# Mutating a minibinder against an ApeI dehydratase-like protein

The target is an ApeI dehydratase-like domain-containing protein from Pseudomonadota: MSLPDAQLIEHGDTAVRLRILAEAGLVHFQGHFPGTPILPGVAQVDWAIRFAQQYFSPAGSCERIEALKFNDRVLPGETLELRLDWSADKATLRFAYTADGQAKSSGKVVFNP

The starting binder has 63 residues: SPEQAELEFQLYEALLILLLMIKLGPAKEKDFEKVRKEFPAISEEEFQEIVSQAKRKFRRMFQ

A model of the two together, with the target as the first chain:
Amino acid sequence: MSLPDAQLIEHGDTAVRLRILAEAGLVHFQGHFPGTPILPGVAQVDWAIRFAQQYFSPAGSCERIEALKFNDRVLPGETLELRLDWSADKATLRFAYTADGQAKSSGKVVFNP
Amino acid sequence: SPEQAELEFQLYEALLILLLMIKLGPAKEKDFEKVRKEFPAISEEEFQEIVSQAKRKFRRMFQ
């Protein structure tokens, strides 16, 4: 699956912030759902994991996801901010999506060492 | 009904997450039964239809 274009807003040692436009043309909206396009939660999780792999290079593969929460739906045309927080000691990623300051989704991904 | 539609949506989203976890390694096909048990109000026939829909969508997104 292709990653969306993302604008790097901030890049620190253990935290990254990205801006992602939920473009209406994304394949993720096709058939999901007719008349009511909604960005699938699975895409949000996948993007968070793949961007974390790009920026933090976890040593192991994904072990589990915890505390997954979908606060609100993401519609076409919304601009998302994705915050990634990495704990190398625990091999743990925390991610949070917001739009216009409103929580959209969040979760914790634990990687194998 | 709106309640049934919401339940089916929740199941569909959970199945997509499960499919991602299977792709990434920590989950296995047998874990569909764990998800099945979380949605007792959905018939087995409806469950299998939603599984098929989720698998088709997942393949399209993750080709």
């Amino acid at each position: 699956m292709s990653l969306p274009d993302a604008q790097l807003i901030e890049h620190g040692d253990t935290a990254v912030r990205l801006r992602i436009l939920a473009e209406a043309g994304l394949v993720h909206f096709q058939g999901h759902f007719p008349g009511t396009p909604i960005l699938p939660g699975v895409a949000q999780v996948d993007w968070a994991i793949r961007f974390a792999q790009q920026y933090f290079s976890p040593a192991g593969s994904c072990e589990r996801i915890e505390a997954l929460k979908f606060n609100d739906r993401v519609l076409p045309g919304e601009t998302l901010e994705l915050r990634l927080d990495w704990s190398a000691d625990k091999a743990t990623l925390r991610f949070a999506y917001t739009a216009d300051g409103q929580a959209k989704s969040s979760g914790k991904v634990v990687f194998n060492p | 009904s709106p309640e049934q539609a919401e339940l089916e949506f929740q199941l569909y989203e959970a199945l997509l997450i499960l499919l991602l976890m299977i792709k990434l390694g920590p989950a296995k096909e047998k874990d569909f039964e764990k998800v099945r048990k979380e949605f007792p109000a959905i018939s087995e026939e409806e469950f299998q239809e939603i599984v098929s829909q989720a698998k088709r969508k997942f393949r399209r997104m993750f080709q």

The target site combines hydrophobic side chains (Val42, Val45, Ile65, Leu68) with charged Asp46 and Arg73 and a stretch running from Val27 to Phe33. The binder meets it mainly through helices 1 and 3. All structures and binding outcomes here are computed, not measured.

Each step mutates the running best, initially the starting binder.

## Step 1: F9I/Y12T/K57L

Binder Phe9 and Tyr12 touch target Phe33, Tyr12 and Lys57 touch His32, and Lys57 also hydrogen-bonds to the target's backbone. Is F9I/Y12T/K57L harmful or helpful?

Prediction: Very harmful. No reliable pose emerges. Losing two aromatic rings may matter, but the three effects cannot be separated.

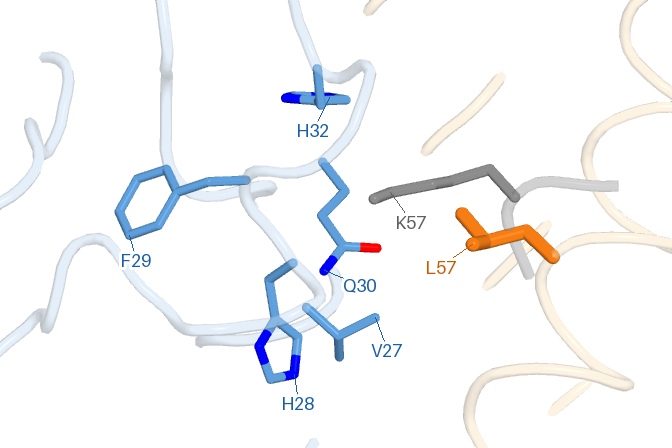
K57L overlaid on the earlier pose near target His28 and His32, with the old side chain gray, the new orange and target residues blue. Here and below, any dashes link polar atoms that lie close in one sampled model; the description keeps to bonds found in a majority of the models.

## Step 2: K57A

Binder Lys57 rests against target His28 and His32 and hydrogen-bonds to the backbone of Val27, His28 and Gln30. Does K57A push predicted affinity up or down?

Prediction: Far down. The binder cannot be placed confidently, perhaps because alanine is too short to reach this stretch.

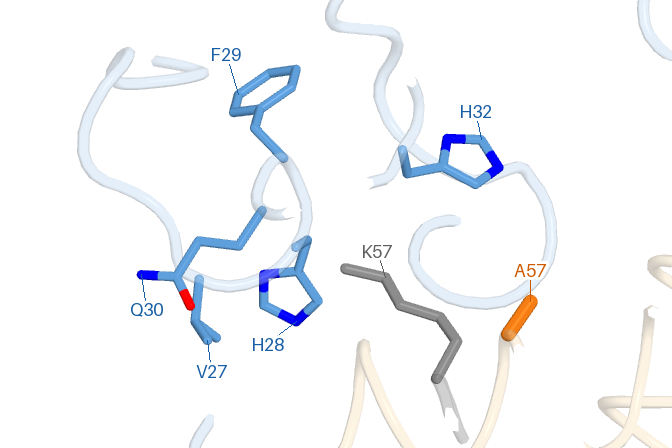
K57A beside target His28, Gln30 and His32.

## Step 3: A41G

Binder Ala41 sits in a loop without lasting target contact. Is A41G expected to outperform the running best?

Prediction: Yes, and it is carried forward. Glycine makes no lasting contact either, so the interface does not explain the gain.

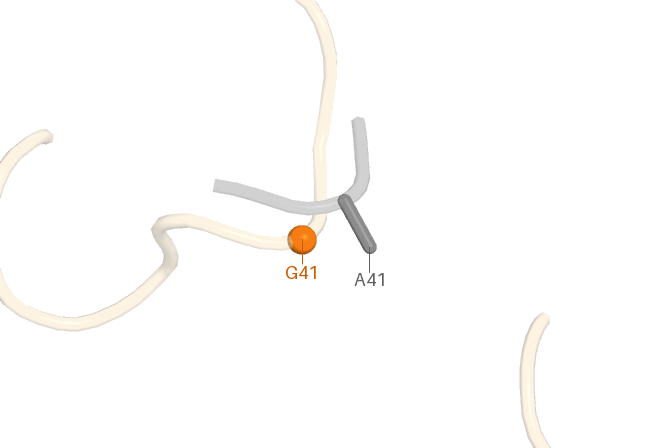
A41G, with no target residue near enough to draw.

## Step 4: L20Y

Binder Leu20, on helix 1, touches target Val42, Val45 and Asp46. Does modelled binding rise after L20Y?

Prediction: Yes, it rises, and L20Y joins the running best. Tyrosine retains those contacts, reaches target Ile49 and hydrogen-bonds to Asp46. A ring tipped with a hydroxyl probably suits this partly hydrophobic, partly acidic patch.

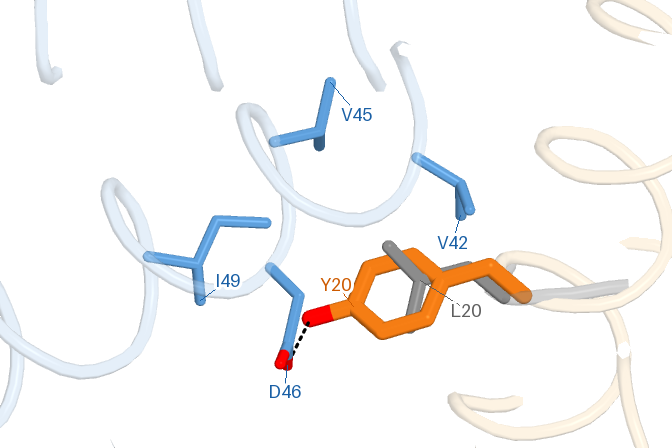
L20Y among target Val42, Val45, Asp46 and Ile49.

## Step 5: K57M

Binder Lys57, on helix 3, provides both backbone hydrogen bonds and histidine packing. Is K57M harmful or helpful?

Prediction: Neither, so lysine stays. Methionine loses the hydrogen bonds but still touches target His28 and His32, suggesting the bonds are dispensable in this background.

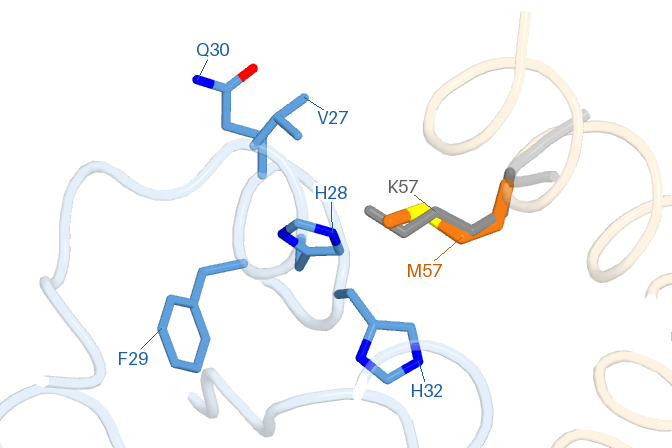
K57M near target His28 and His32.

## Step 6: I17F

Binder Ile17, on helix 1, nestles against target Val42, Leu68 and Phe70. Which way does I17F move computed affinity?

Prediction: Down. Phenylalanine touches target Ile65 and Leu68, while binder Tyr20 and Met21 lose contacts. The larger ring may disturb its neighbours' fit.

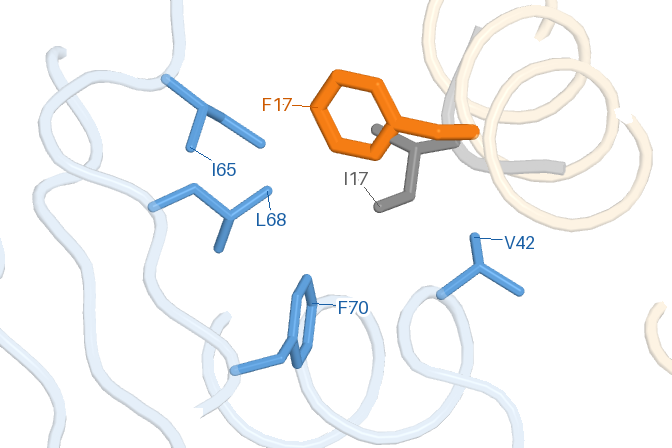
I17F among target Val42, Ile65, Leu68 and Phe70.

## Step 7: I17S

Binder Ile17 still covers that hydrophobic patch. Is I17S expected to beat the running best?

Prediction: No, it underperforms badly. No dependable pose is found. Small, polar serine probably cannot supply the nonpolar packing needed here.

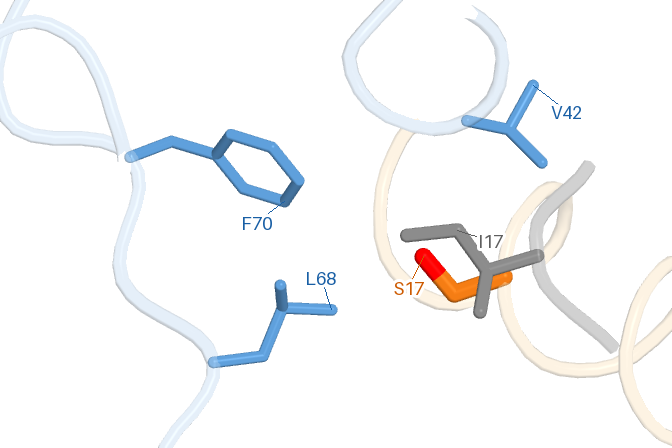
I17S facing target Val42, Leu68 and Phe70.

## Step 8: K57V

Binder Lys57 reaches target His28, His32 and the nearby backbone. Does predicted binding rise after K57V?

Prediction: No, it stays flat, and lysine remains. Valine touches only His32, whose hydrogen bond switches from binder Glu13 to Tyr12. Modest packing may suffice here.

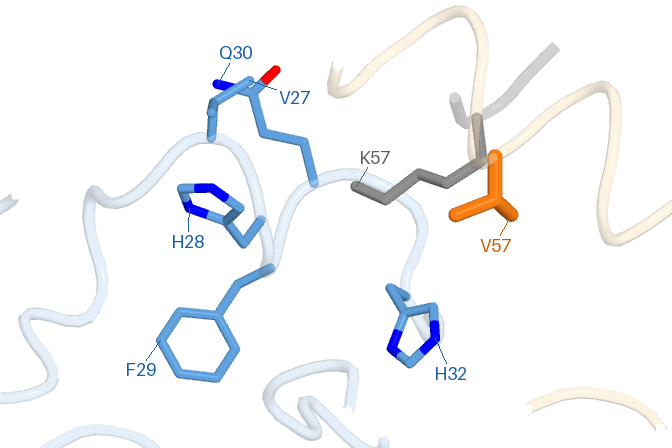
K57V beside target His28 and His32.

## Step 9: Y20R

Binder Tyr20 covers target Val42, Val45 and Ile49 and hydrogen-bonds to Asp46. Does Y20R harm or help the complex?

Prediction: It harms it greatly. No trustworthy pose remains. Arginine could in principle pair with Asp46, but its charge probably suits the hydrophobic surroundings poorly.

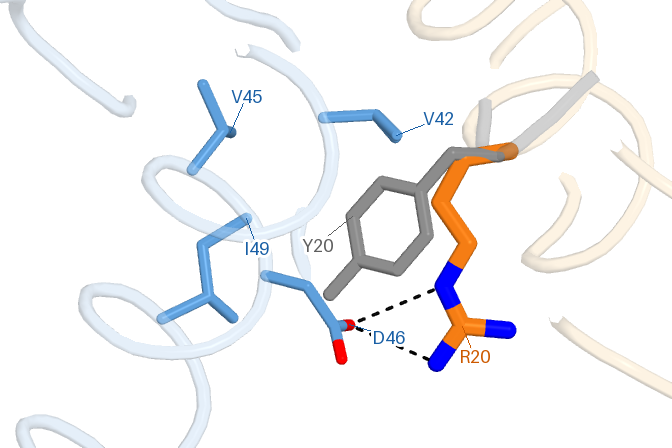
Y20R near target Val42, Val45, Asp46 and Ile49.

## Step 10: F9I/I17W/F62A

Binder Phe9 touches target Phe33 and Arg73, Ile17 covers the Leu68 patch, and Phe62 meets target Val42 and Asp46. Does F9I/I17W/F62A push modelled affinity up or down?

Prediction: Sharply down. Tryptophan adds contacts, but Ile9 loses Arg73 and Ala62 only grazes the target's N-terminus. Binder Glu6 loses its salt bridge, and Glu13 its backbone hydrogen bond. Tryptophan's bulk may shift helix 1, though no mutation can be blamed individually.

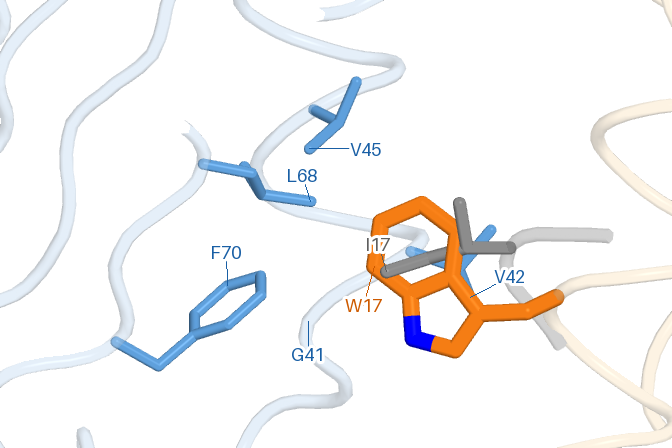
I17W among target Gly41, Val42, Val45, Leu68 and Phe70.

## Step 11: K57R

Binder Lys57 bonds to the target backbone at Val27, His28 and Gln30. Is the charge-preserving K57R expected to outperform the running best?

Prediction: No, it is on par and is not kept. Arginine bonds to the backbone of target Gly31 instead, possibly offsetting the lost contacts.

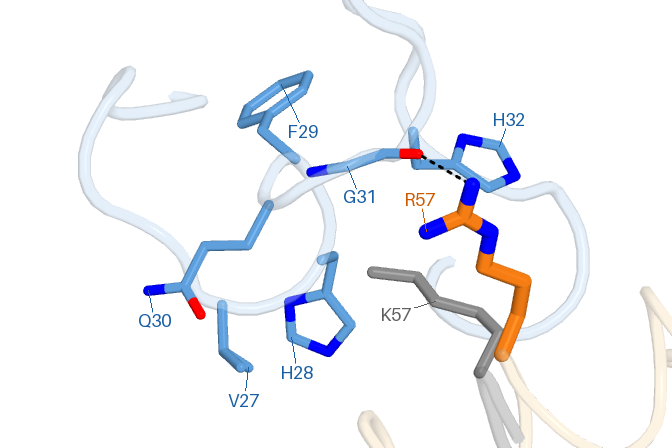
K57R near target His28, Gly31 and His32.

## Step 12: E13T

Binder Glu13, on helix 1, hydrogen-bonds to target His32 and the Gly41 backbone. Does computed binding rise after E13T?

Prediction: No, it holds level, so glutamate stays. Threonine trades both bonds for contact with target Phe70. The bonds may contribute little overall, since polar groups must shed water to form them.

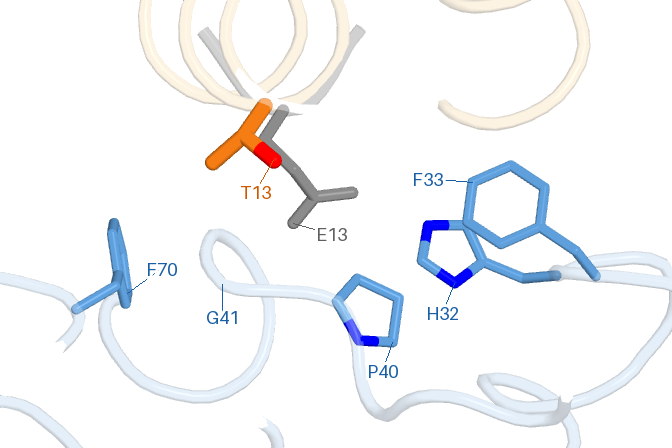
E13T beside target His32, Gly41 and Phe70.

## Step 13: P26I/K57M/M61L

Binder Pro26, in a loop, touches target Glu63. On helix 3, Lys57 engages the target's His28 stretch, and Met61 touches target His28 and Val42. Is P26I/K57M/M61L harmful or helpful?

Prediction: Helpful, and all three are carried forward. Ile26 spans target Cys62 through Ile65, Met57 touches target His32, and Leu61 meets target Met1 and His28. Broader loop packing is a plausible cause, as K57M alone is neutral, but neither P26I nor M61L is tested separately.

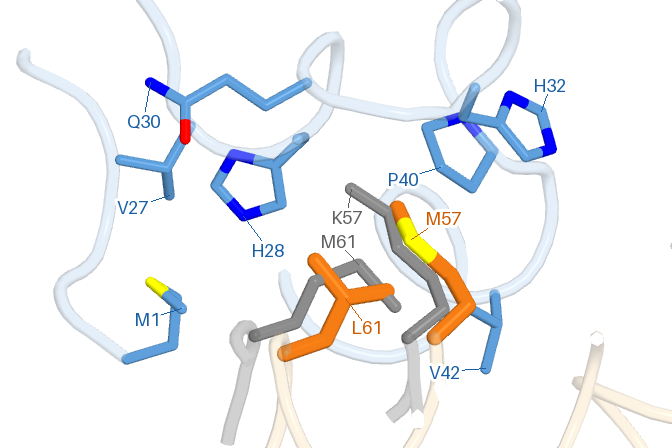
K57M/M61L near target Met1, His28, His32 and Val42.

## Step 14: F62R

Binder Phe62, on helix 3, lies against target Val42 and Asp46. Does F62R send predicted affinity up or down?

Prediction: Neither, it seems, and phenylalanine stays. Arginine only brushes target Met1, while binder Ile17 and Tyr20 gain contacts that may compensate.

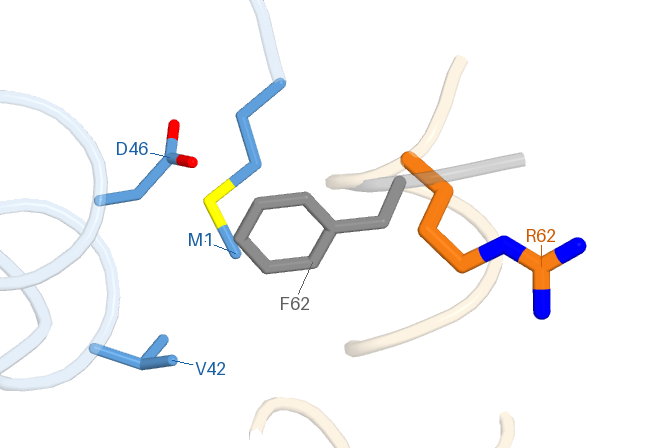
F62R with target Met1, Val42 and Asp46.

## Step 15: I17L

Binder Ile17 now touches target Val42 and Leu68. Is I17L expected to surpass the running best?

Prediction: No, it performs similarly and is not adopted. Leucine adds target Val45 and Phe70, while binder Tyr20 loses Val45. Matching size and hydrophobicity probably make the isomers interchangeable.

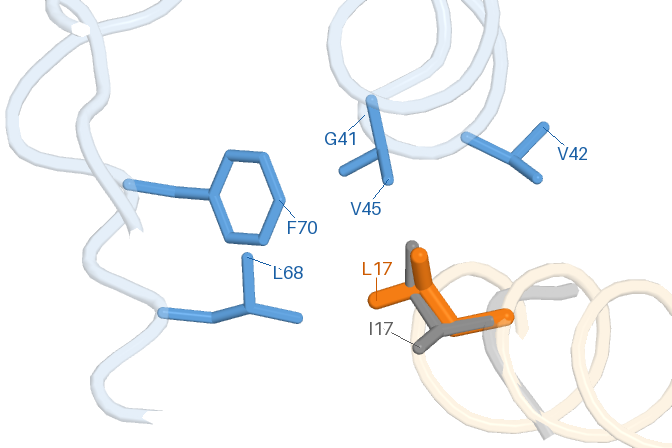
I17L among target Val42, Val45, Leu68 and Phe70.

## Step 16: L16V/I17F/L61I

Binder Leu16 and Ile17 share target Val42, with Ile17 also reaching Leu68, while binder Leu61 touches target Met1 and His28. Does modelled binding rise after L16V/I17F/L61I?

Prediction: No, it falls steeply. Val16 keeps its contact, Phe17 spreads more widely, and Ile61 meets target His28 and Pro40. However, binder Glu6 and Phe9 both lose target Arg73. I17F, unfavorable alone earlier, may contribute, but its share is unknown.

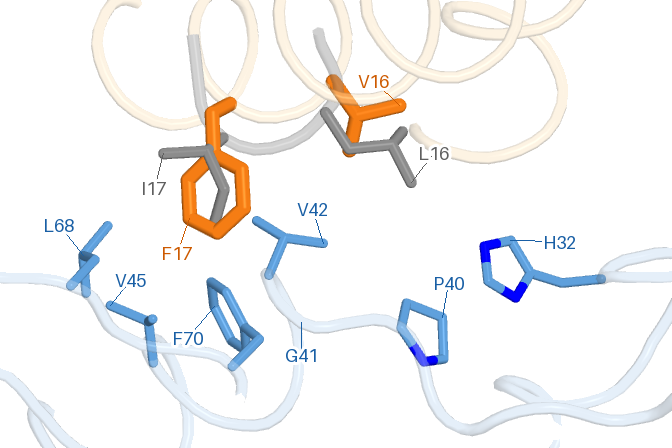
L16V/I17F near target Val42, Val45, Leu68 and Phe70.

## Step 17: M21Q

Binder Met21, on helix 1, now only skims target Ile65. Does M21Q harm or help the complex?

Prediction: It is roughly neutral, so methionine stays. Glutamine makes the same faint contact, suggesting that little depends on this side chain now.

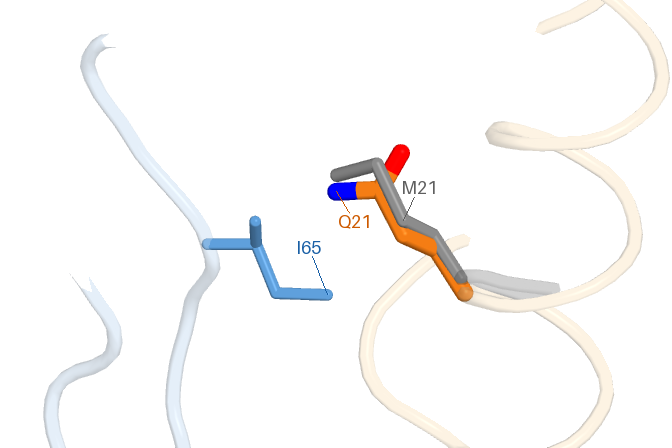
M21Q beside target Ile65.

## Step 18: Q63G

The binder's C-terminal Gln63 has no persistent target contact. Does Q63G move computed affinity up or down?

Prediction: Neither direction, and glutamine stays. Glycine likewise has no stable partner, which probably accounts for the indifference.

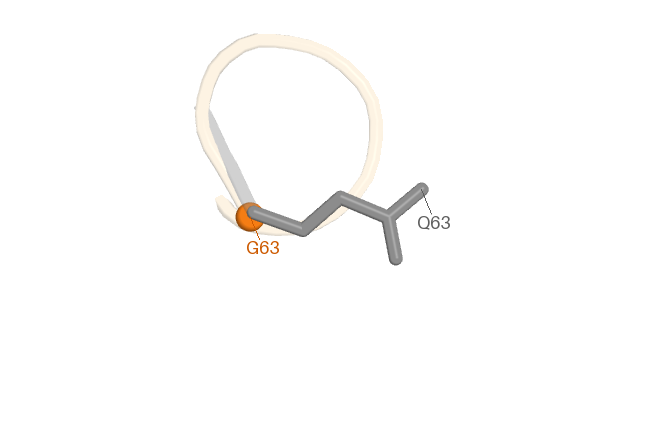
Q63G, with no target residue close enough to show.

## The overall best design

Carrying L20Y/P26I/A41G/K57M/M61L, the overall best is predicted to bind far better than the start: SPEQAELEFQLYEALLILLYMIKLGIAKEKDFEKVRKEFPGISEEEFQEIVSQAKRMFRRLFQ

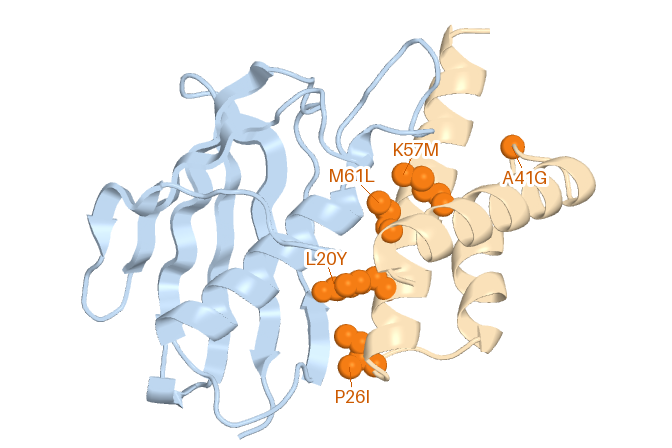
The final complex, with the target pale blue, the binder pale orange and side chains that differ from the start as orange spheres.

## What this target wants

The predictions favor a hydrophobic centre on binder helix 1: isoleucine or leucine at 17 against target Val42 and Leu68, and tyrosine at 20, combining packing with a hydrogen bond to target Asp46. Binder Phe9 and Tyr12 cover target Phe33, and binder Glu6 pairs with target Arg73, though none is tested alone.

Ile26, Met57 and Leu61 are favored as a set, and binder Gly41 helps for reasons the contacts leave open. With Tyr20 and Gly41 present, position 57 accepts lysine, methionine, valine or arginine. Positions 13, 21, 62 and 63 each tolerate the single mutation tried.

The predictions argue against serine or bulky aromatics at 17, arginine at 20 and, at least in the starting binder, alanine at 57.